# Reading a nanobody interface with glutathione S-transferase 1-1

The target is glutathione S-transferase 1-1 from Neoptera, the winged insects that can fold their wings: MDFYYLPGSAPCRSVLLTAKNLGIELNKKLLNLMAGEHLTPEFLKINPQHTIPTLVDDGFALWESRAILVYLVEKYGKDDALFPKCPKKQAVVNQRLYFDMGTLYKSLADYYYPQIFAKQPADPELYKKIEVAFDFLNTFLEGNNYVAGDQLTVADLAILASVSTFEVLKFDFSKYANVARWYENAKKIPGWDENWEGCLEFKKFLD

The starting binder is a nanobody (VHH): DVQLVESGGGLVQPGGSLRLSCAASESISSWLVMAWYRQGPGEQRELVAVILDGIWENYADSVKGRFTISRDNAKNMVYLLMSNLRPEDTAVYYCNRGGKDPWGQGTQVTVSS

Folding the sequences together gives this model.
């Protein structure tokens, strides 16, 4: 199945982490955003929103990284561990995926992207939103080994890609003891080295 | 070497609409970031809109819901669609590659009753 991506993108790395933990291989297709490859008529026919990651599985096109994670587990998983079928457990996994999209990763983009890509000064009010997001994440991890409970799920893989991006941007989350504990254990998850290499690719935008 | 030419400004009544255009002297397909800035009389240049195609876009609070940034790489153009214009939108408008030299001369937008 074809996977259109860039390694510097946290949403793309969450898909790579999930594929690795499922033991499946992706036909990786670098989509060079600097060359405008996401805006060609060919790519727009696949994904009219022209975003990455984009997956094509036997003619089925899907984008939105967090939807791709769930699709891969449900179609190719040997069991339901990464996306439990129990309604209450699954609801919490989904809740954490939406938290990553709308609170955690959003706080990263809102604070850092204007500075990196538009030479804007740091905004202290947006920095506070990062701290609030990490306070919530720390609370979710109190008494839990994983972000959605007692087992590894796609929510951990999505949030790992986000948190590792904060680390390469030099955000200090050591005061969030539960997050720090979780993160050090998360570095042992299969695919960590590839994820971190992607973070180093993202770091190149900090010139 | 790179030149940016803004156009489409003019005099417009409050509540009116304008579309600003920006032509670059070289291909913008490799430019991840494009943005619009504005500078009113005696003011500093401020960010109005920014687009990282396929990743992120953002607007100044004062223009959210009224302005839309877009780009057409095939035509080598960047646009700012402005609607429901207000007198405080009066400024010289500049397109730019994320706050980097060089800058164009800009295009004047004047909103007056």
């Amino acid at each position: 199945m074809d996977f259109y991506y860039l390694p510097g993108s946290a949403p793309c790395r969450s898909v790579l982490l999930t594929a690795k933990n499922l033991g499946i291989e992706l036909n990786k297709k670098l989509l060079n955003l600097m060359a405008g490859e996401h805006l060609t008529p060919e790519f727009l026919k696949i994904n009219p929103q022209h975003t990455i990651p984009t997956l094509v599985d036997d003619g089925f096109a899907l984008w939105e990284s967090r939807a791709i994670l769930v699709y891969l587990v449900e179609k190719y998983g040997k069991d339901d561990a990464l996306f439990p079928k129990c309604p209450k457990k699954q609801a919490v996994v989904n809740q954490r995926l939406y938290f990553d999209m709308g609170t955690l990763y959003k706080s990263l983009a809102d604070y850092y992207y204007p500075q990196i890509f538009a030479k804007q000064p740091a905004d202290p009010e947006l920095y506070k939103k990062i701290e609030v997001a990490f306070d919530f994440l720390n609370t979710f991890l109190e008494g839990n080994n994983y972000v959605a409970g007692d087992q590894l799920t796609v929510a951990d893989l999505a949030i790992l890609a986000s948190v590792s991006t904060f680390e390469v941007l030099k955000f200090d989350f050591s005061k969030y003891a539960n997050v720090a504990r979780w993160y050090e254990n998360a570095k042992k998850i299969p695919g960590w080295d590839e994820n971190w290499e992607g973070c180093l690719e993202f770091k190149k935008f900090l010139d | 070497d790179v030149q940016l030419v803004e156009s489409g400004g003019g005099l417009v009544q409050p509540g009116g609409s304008l579309r600003l255009s920006c032509a670059a002297s070289e291909s913008i397909s490799s430019w991840l970031v494009m943005a619009w800035y504005r500078q009113g009389p005696g003011e500093q240049r401020e960010l109005v809109a920014v687009i990282l195609d396929g990743i992120w876009e953002n607007y100044a609070d004062s223009v959210k819901g009224r302005f839309t940034i877009s780009r057409d790489n095939a035509k080598n153009m960047v646009y700012l669609l402005m609607s429901n214009l207000r007198p405080e939108d009066t400024a010289v408008y500049y397109c730019n590659r994320g706050g980097k030299d060089p800058w164009g001369q800009g295009t004047q937008v004047t909103v007056s009753s």

Residues are numbered sequentially along each chain, without an antibody numbering scheme. Nothing here has been tested in an assay: all structures and effects on binding are computed predictions.

The site has two main parts. One includes the target's helical residues L33, M34, H38 and L39, with loop residues H50 to I52 nearby. The other runs from A109 to Q120 and presents the aromatic rings of Y113 and F117.

At the start, the binder's CDR1 sets L32 against target L33 and M34, and V33 against F117. In CDR2, L52 meets F117, D53 meets H38 and L39, I55 meets L33, and W56 lies across A109, Y113 and P114. The framework contributes Y37, hydrogen-bonded to the backbone of target A118, and L47, resting against A118 and Q120.

Each variant is compared with the parent sequence, meaning the best design up to that point. Substitutions always refer to the binder.

## 1. L52I and D53S

L52I with D53S, both in CDR2, is predicted to be advantageous. Leucine 52 contacts only target F117, whereas isoleucine, branched nearer the backbone, also reaches Y113. Aspartate 53 has a backbone-mediated hydrogen bond with target H38 and touches L39; serine also hydrogen-bonds to H38 but gives up L39. Elsewhere, binder L32 loses target L33.

Broader aromatic coverage and a small, neutral partner for the histidine could each help. Both substitutions enter the parent sequence.

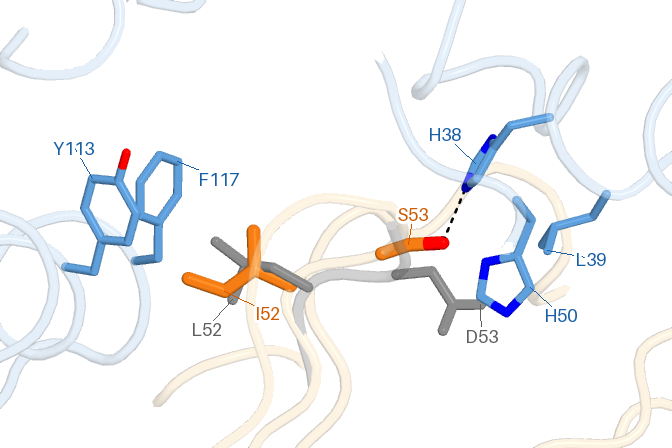
D53S and L52I near target H38, L39, Y113 and F117, with old side chains gray, new ones orange and target residues blue. Here and below, any dashes link polar atoms that lie close in one sampled model; the text counts only contacts that most of the models share.

## 2. S30D and S53R

Combining S30D in CDR1 with S53R in CDR2 is strongly disfavored by the calculation. In the parent, S30 grazes target M34 and S53 hydrogen-bonds to H38. The variant cannot be placed reliably, so its contacts are unknown. A long, charged arginine may not fit where serine does, although the aspartate could also contribute.

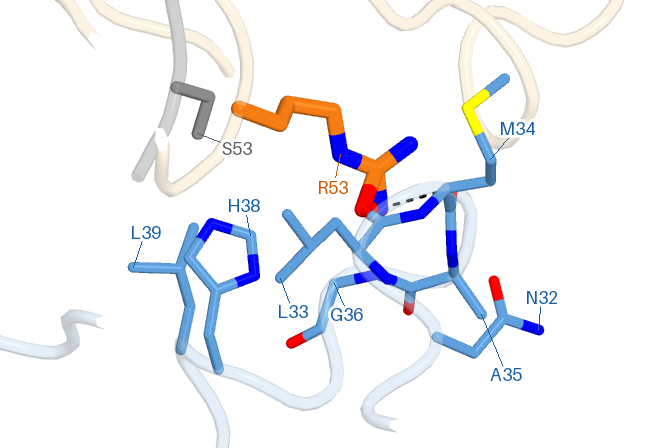
S53R beside target L33, M34, H38 and L39.

## 3. I52P and G98N

With I52P in CDR2 and G98N in CDR3, predicted affinity decreases sharply. Binder I52 normally covers target Y113 and F117, while G98 skims F117, A118 and K119. No dependable complex emerges. Proline removes a backbone NH and could distort CDR2, and asparagine adds bulk where there was no side chain.

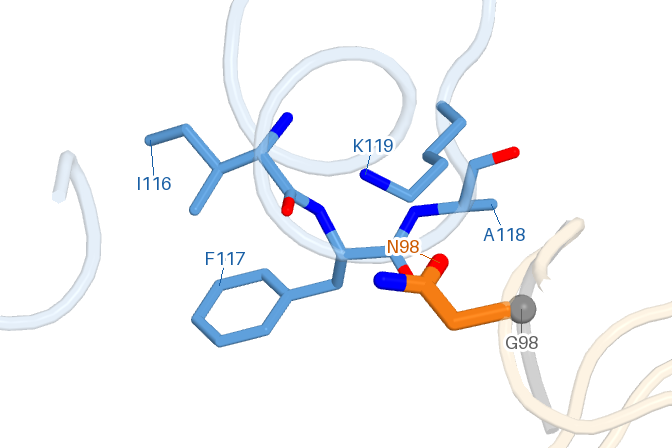
G98N near target F117, A118 and K119, with the variant laid onto the parent's pose.

## 4. V33L and G54A

The variant carrying V33L in CDR1 and G54A in CDR2 scores far below the parent. V33 rests against target F117, and G54 lies lightly along target H38, H50, T51 and I52. Each substitution adds just one carbon, yet the binding mode becomes uncertain. At least one of these positions may have little spare room, or the loop may need a backbone conformation that suits glycine.

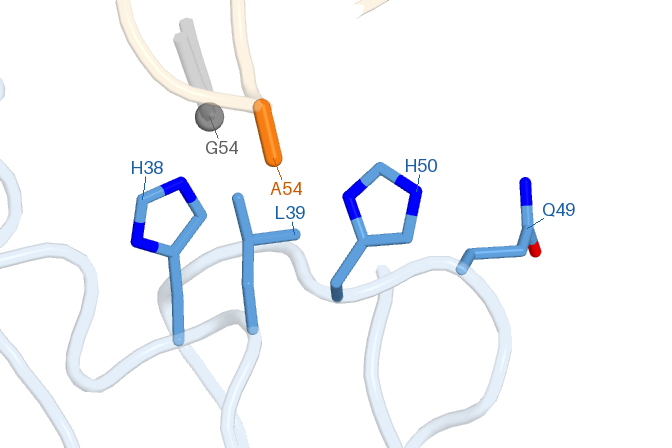
G54A next to target H38, L39, Q49 and H50.

## 5. L32F and N58G

Predicted affinity increases with L32F in CDR1 and N58G in CDR2. Leucine 32 contacts target M34, F117 and F205; phenylalanine contacts L33, M34 and F117. Its broad, nonpolar ring plausibly suits this hydrophobic patch, where the two parts of the site meet.

Position 58 has no stable contact before or after, but nearby binder W56 now touches target D110 and hydrogen-bonds to it. Glycine may let CDR2 settle differently, though neither substitution is tested alone. Both are carried forward.

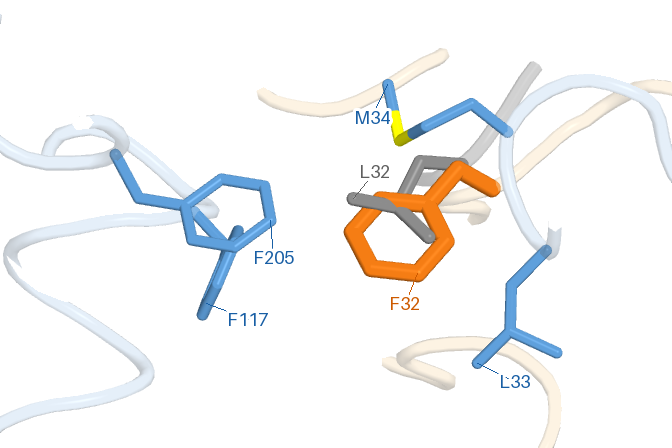
L32F among target L33, M34, F117 and F205.

## 6. S29D and F32Y

S29D and F32Y, both in CDR1, are together predicted to be severely damaging. Position 29 remains peripheral, brushing target A35 and G36 instead of G36 and L39. Tyrosine 32 retains target M34 and F117 but loses L33. Both substitutions make the loop more polar beside a largely nonpolar surface, which may cost hydration without offering a hydrogen bond in return.

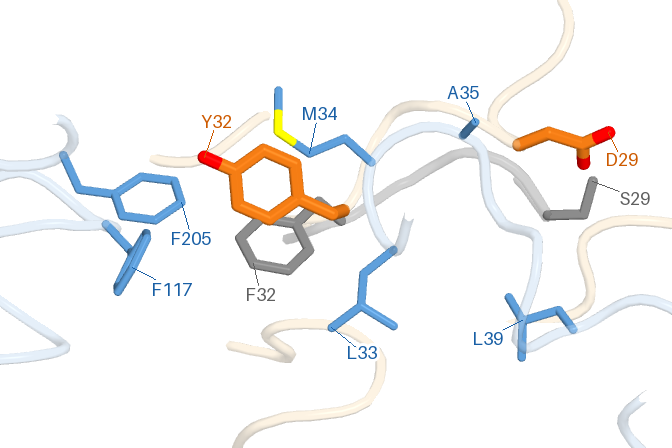
F32Y and S29D near target L33, M34, A35, L39 and F117.

## 7. V50W and W56R

The CDR2 pair V50W and W56R scores well below the parent. Valine 50 only grazes target A118, while tryptophan there contacts P114. Arginine 56 keeps target A109 and forms a salt bridge with D110, but loses the contacts that W56 makes with Y113 and P114.

An exposed salt bridge may be poor compensation for an indole ring that offers both a broad surface and a hydrogen bond. The added bulk at 50 could be costly too.

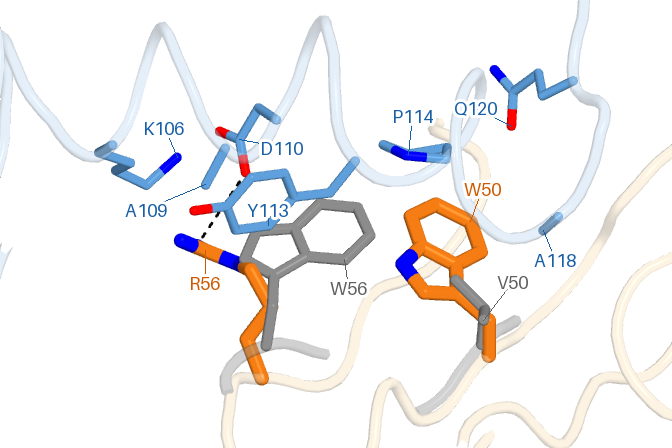
W56R and V50W facing target A109, D110, Y113, P114 and A118.

## 8. S53A and G99Y

For S53A in CDR2 with G99Y in CDR3, the calculation gives a large decrease in affinity. Alanine still touches target H38 but lacks serine's hydroxyl, and the hydrogen bond disappears. Tyrosine 99 leans against target K119, which glycine scarcely reaches. That extra contact does not rescue the variant; the missing hydrogen bond or a less flexible CDR3 may be responsible.

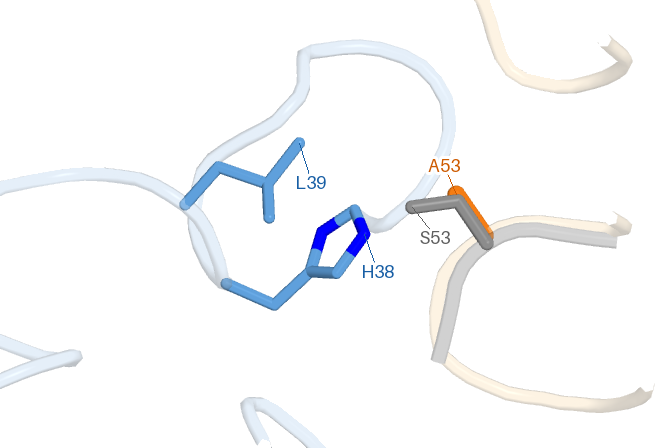
S53A beside target H38 and L39.

## 9. G98L and G99T

Making G98L and G99T together in CDR3 is heavily disfavored by the calculation. The parent's glycines pass lightly over the target, G98 near F117, A118 and K119, and G99 near K119. With both replaced, the model finds no convincing placement. Light contact need not mean free space: these glycines may let the short loop turn close to the target.

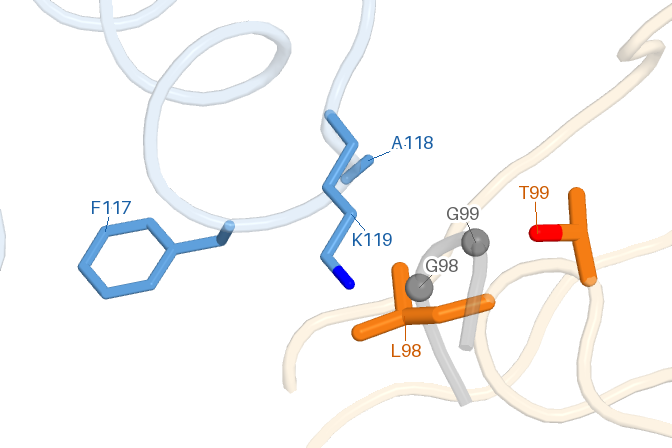
G98L and G99T near target F117, A118 and K119.

## 10. G54L and G99Y

G54L in CDR2, paired with G99Y in CDR3, scores far below the parent. Large side chains replace the glycines beside target H38 and H50 and beside K119, and the complex is no longer well defined. Tyrosine 99 allows a defined complex in variant 8, which casts suspicion on leucine 54 for this additional loss.

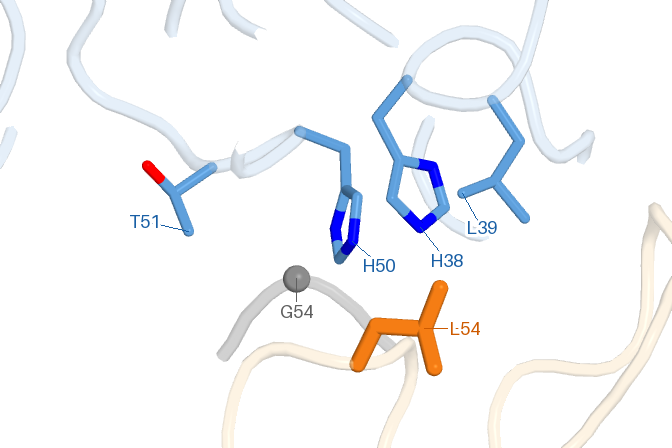
G54L next to target H38, L39, H50 and T51.

## 11. V33P and G99R

Predicted affinity decreases steeply with V33P in CDR1 and G99R in CDR3. The parent has V33 against target F117 and G99 at the edge of K119; the variant's position is unresolved. Proline could disturb the backbone beside binder F32, and arginine would bring positive charge toward the target's lysine. Either might explain the result.

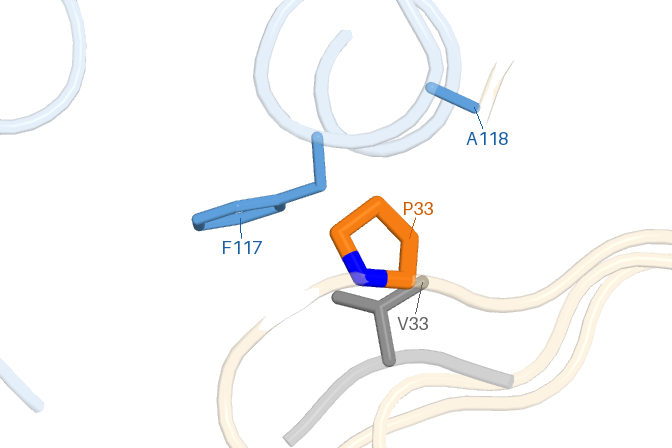
V33P beside target F117 and A118.

## 12. F32Y and G54T

F32Y in CDR1 with G54T in CDR2 is predicted to be highly damaging. The ring that meets target L33, M34 and F117 gains a hydroxyl, and the glycine near H38 and H50 gains a branched side chain. No trustworthy arrangement results. Since tyrosine 32 remains at the interface in variant 6, threonine 54 is the likelier reason this complex cannot be placed.

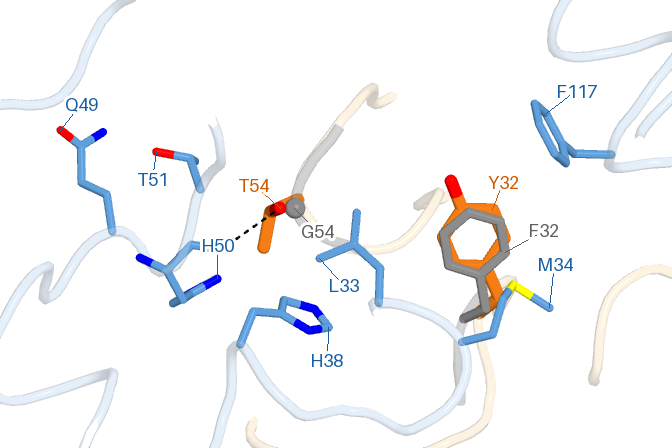
F32Y and G54T near target L33, M34, H38, H50 and F117.

## 13. S53T and G54H

The neighboring CDR2 substitutions S53T and G54H score much below the parent. Both enlarge the stretch that hydrogen-bonds to target H38 and passes H50 and T51, and the model cannot settle on a binding mode. Alanine, leucine, threonine and histidine at 54 all accompany this result. Each comes with another substitution, but the pattern suggests a need for glycine.

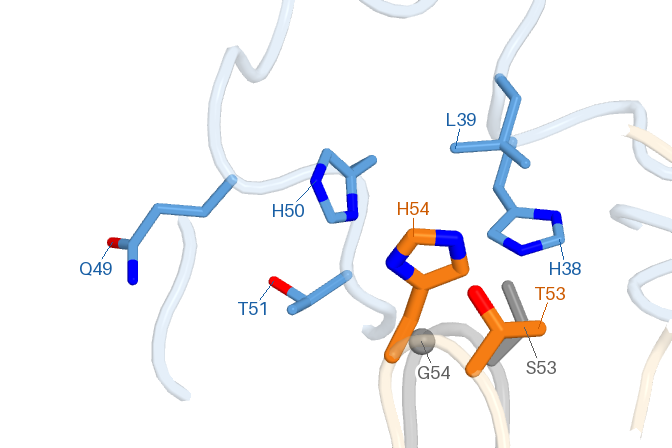
G54H and S53T facing target H38, L39, H50 and T51.

## 14. S29T and I52F

The calculation strongly disfavors S29T in CDR1 combined with I52F in CDR2. S29 only brushes target G36 and L39, whereas binder I52 sits against Y113 and F117. The variant's contacts cannot be read with confidence. Phenylalanine might seem a natural partner for aromatic residues, but its rigid ring may not fit the space isoleucine occupies. An effect of threonine 29 cannot be excluded.

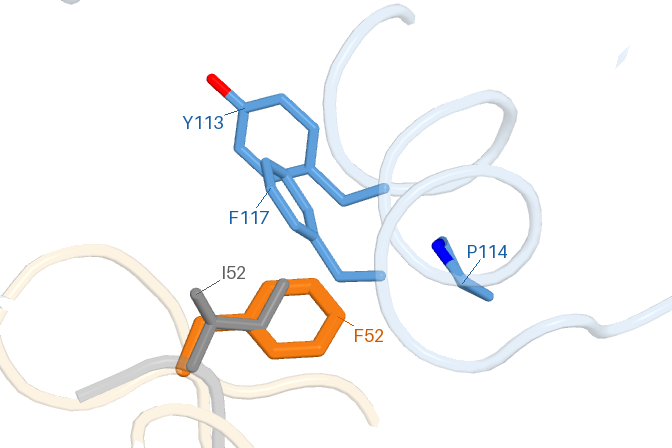
I52F beside target Y113, P114 and F117.

## 15. S53T and I55F

With S53T and I55F in CDR2, predicted affinity decreases greatly. Threonine contacts target H38, L39 and H50, and its hydrogen bond with H38 is now backbone-mediated. Phenylalanine 55 keeps target Y113 but exchanges L33 for F117. Meanwhile, binder W56 loses both its contact and its hydrogen bond with D110. The larger side chains may shift CDR2, gaining local contacts at the expense of the tryptophan's fit.

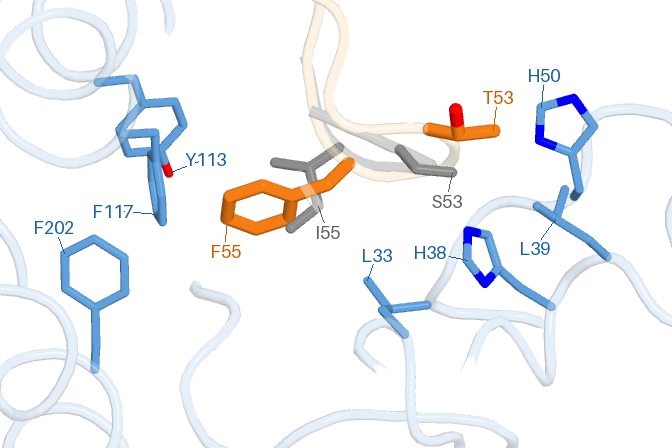
I55F and S53T among target L33, H38, L39, H50, Y113 and F117.

## 16. S30L and W56I

S30L in CDR1 and W56I in CDR2 together score far below the parent. S30 lies at the fringe of target M34, A35 and G36, while W56 spans A109, D110, Y113 and P114. The variant has no reliable docked structure. Isoleucine offers neither the indole's breadth nor its hydrogen-bond donor, making it the more obvious suspect, although leucine 30 may also interfere.

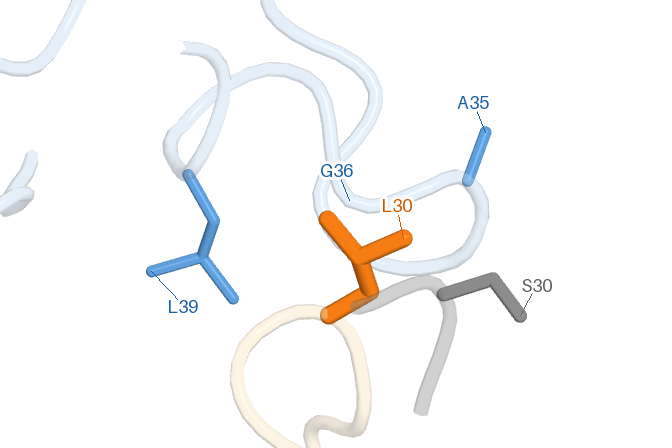
S30L near target A35, G36 and L39.

## 17. I52L and E57P

The CDR2 combination I52L and E57P is predicted to be very damaging. Binder I52 contacts target Y113 and F117, E57 has no lasting contact, and the variant's placement is uncertain. Leucine 52 is compatible with the starting complex, so proline is the likelier cause. It could reshape the backbone immediately after W56 without touching the target itself.

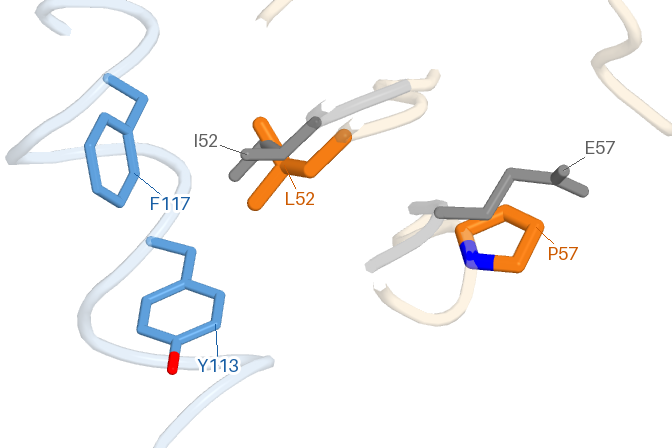
I52L and E57P, with target Y113 and F117.

## 18. S29L and M34L

S29L with M34L, both in CDR1, is predicted to be strongly advantageous. Serine 29 merely grazes target G36 and L39, whereas leucine packs against L39. Its longer nonpolar side chain may reach a surface that serine, aspartate and threonine cover poorly.

Binder position 34 makes no steady target contact as methionine or leucine, so the contacts do not explain any contribution it makes. The gain belongs to the pair, and both substitutions are retained.

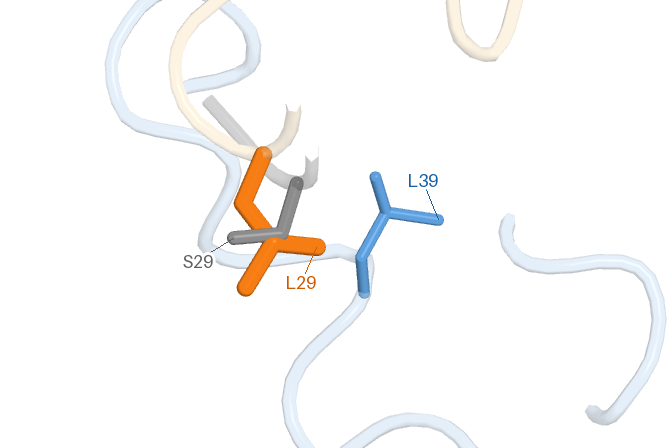
S29L beside target L39.

## What this target wants from a binder

Variant 18 is the best overall, scoring far above the start with a confidently modelled interface. It carries S29L, L32F, M34L, L52I, D53S and N58G: DVQLVESGGGLVQPGGSLRLSCAASESILSWFVLAWYRQGPGEQRELVAVIISGIWEGYADSVKGRFTISRDNAKNMVYLLMSNLRPEDTAVYYCNRGGKDPWGQGTQVTVSS

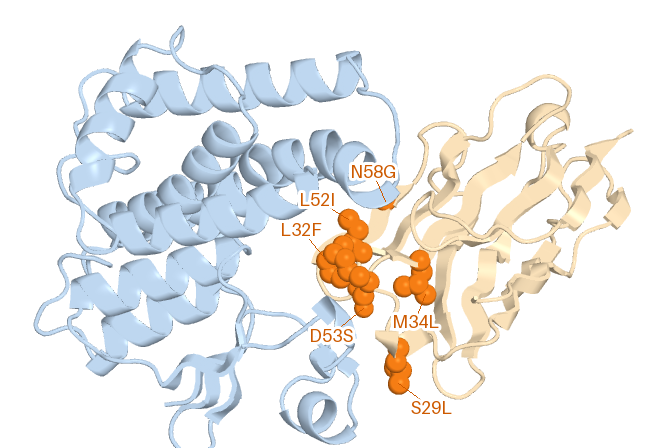
The final complex, with the target pale blue, the binder pale orange and side chains that differ from the start as orange spheres.

The predictions favor closely fitted nonpolar side chains across the site. In CDR1, these are leucine 29 against target L39, phenylalanine 32 against L33, M34, F117 and F205, and valine 33 against F117. In CDR2, isoleucine 52 covers target Y113 and F117, and isoleucine 55 links L33 with Y113.

The favored polar contacts come from a small serine at 53, hydrogen-bonded to target H38, and tryptophan at 56, hydrogen-bonded to D110 while covering A109, Y113 and P114. Framework Y37 and L47 hold the target's A118 and Q120 region, though neither is varied here. Binder D61 lies near target D123, a possible repulsion that is also unexplored.

The calculations favor keeping glycine at 54, 98 and 99. They disfavor variants with proline at 33, 52 or 57, added polarity at 29 and 32, bulkier residues at 50, 52, 53 or 55, or a replacement for W56. Because substitutions come in pairs, these preferences remain inferences. The pattern they suggest is to extend hydrophobic contact in CDR1 while preserving the compact shapes of CDR2 and CDR3.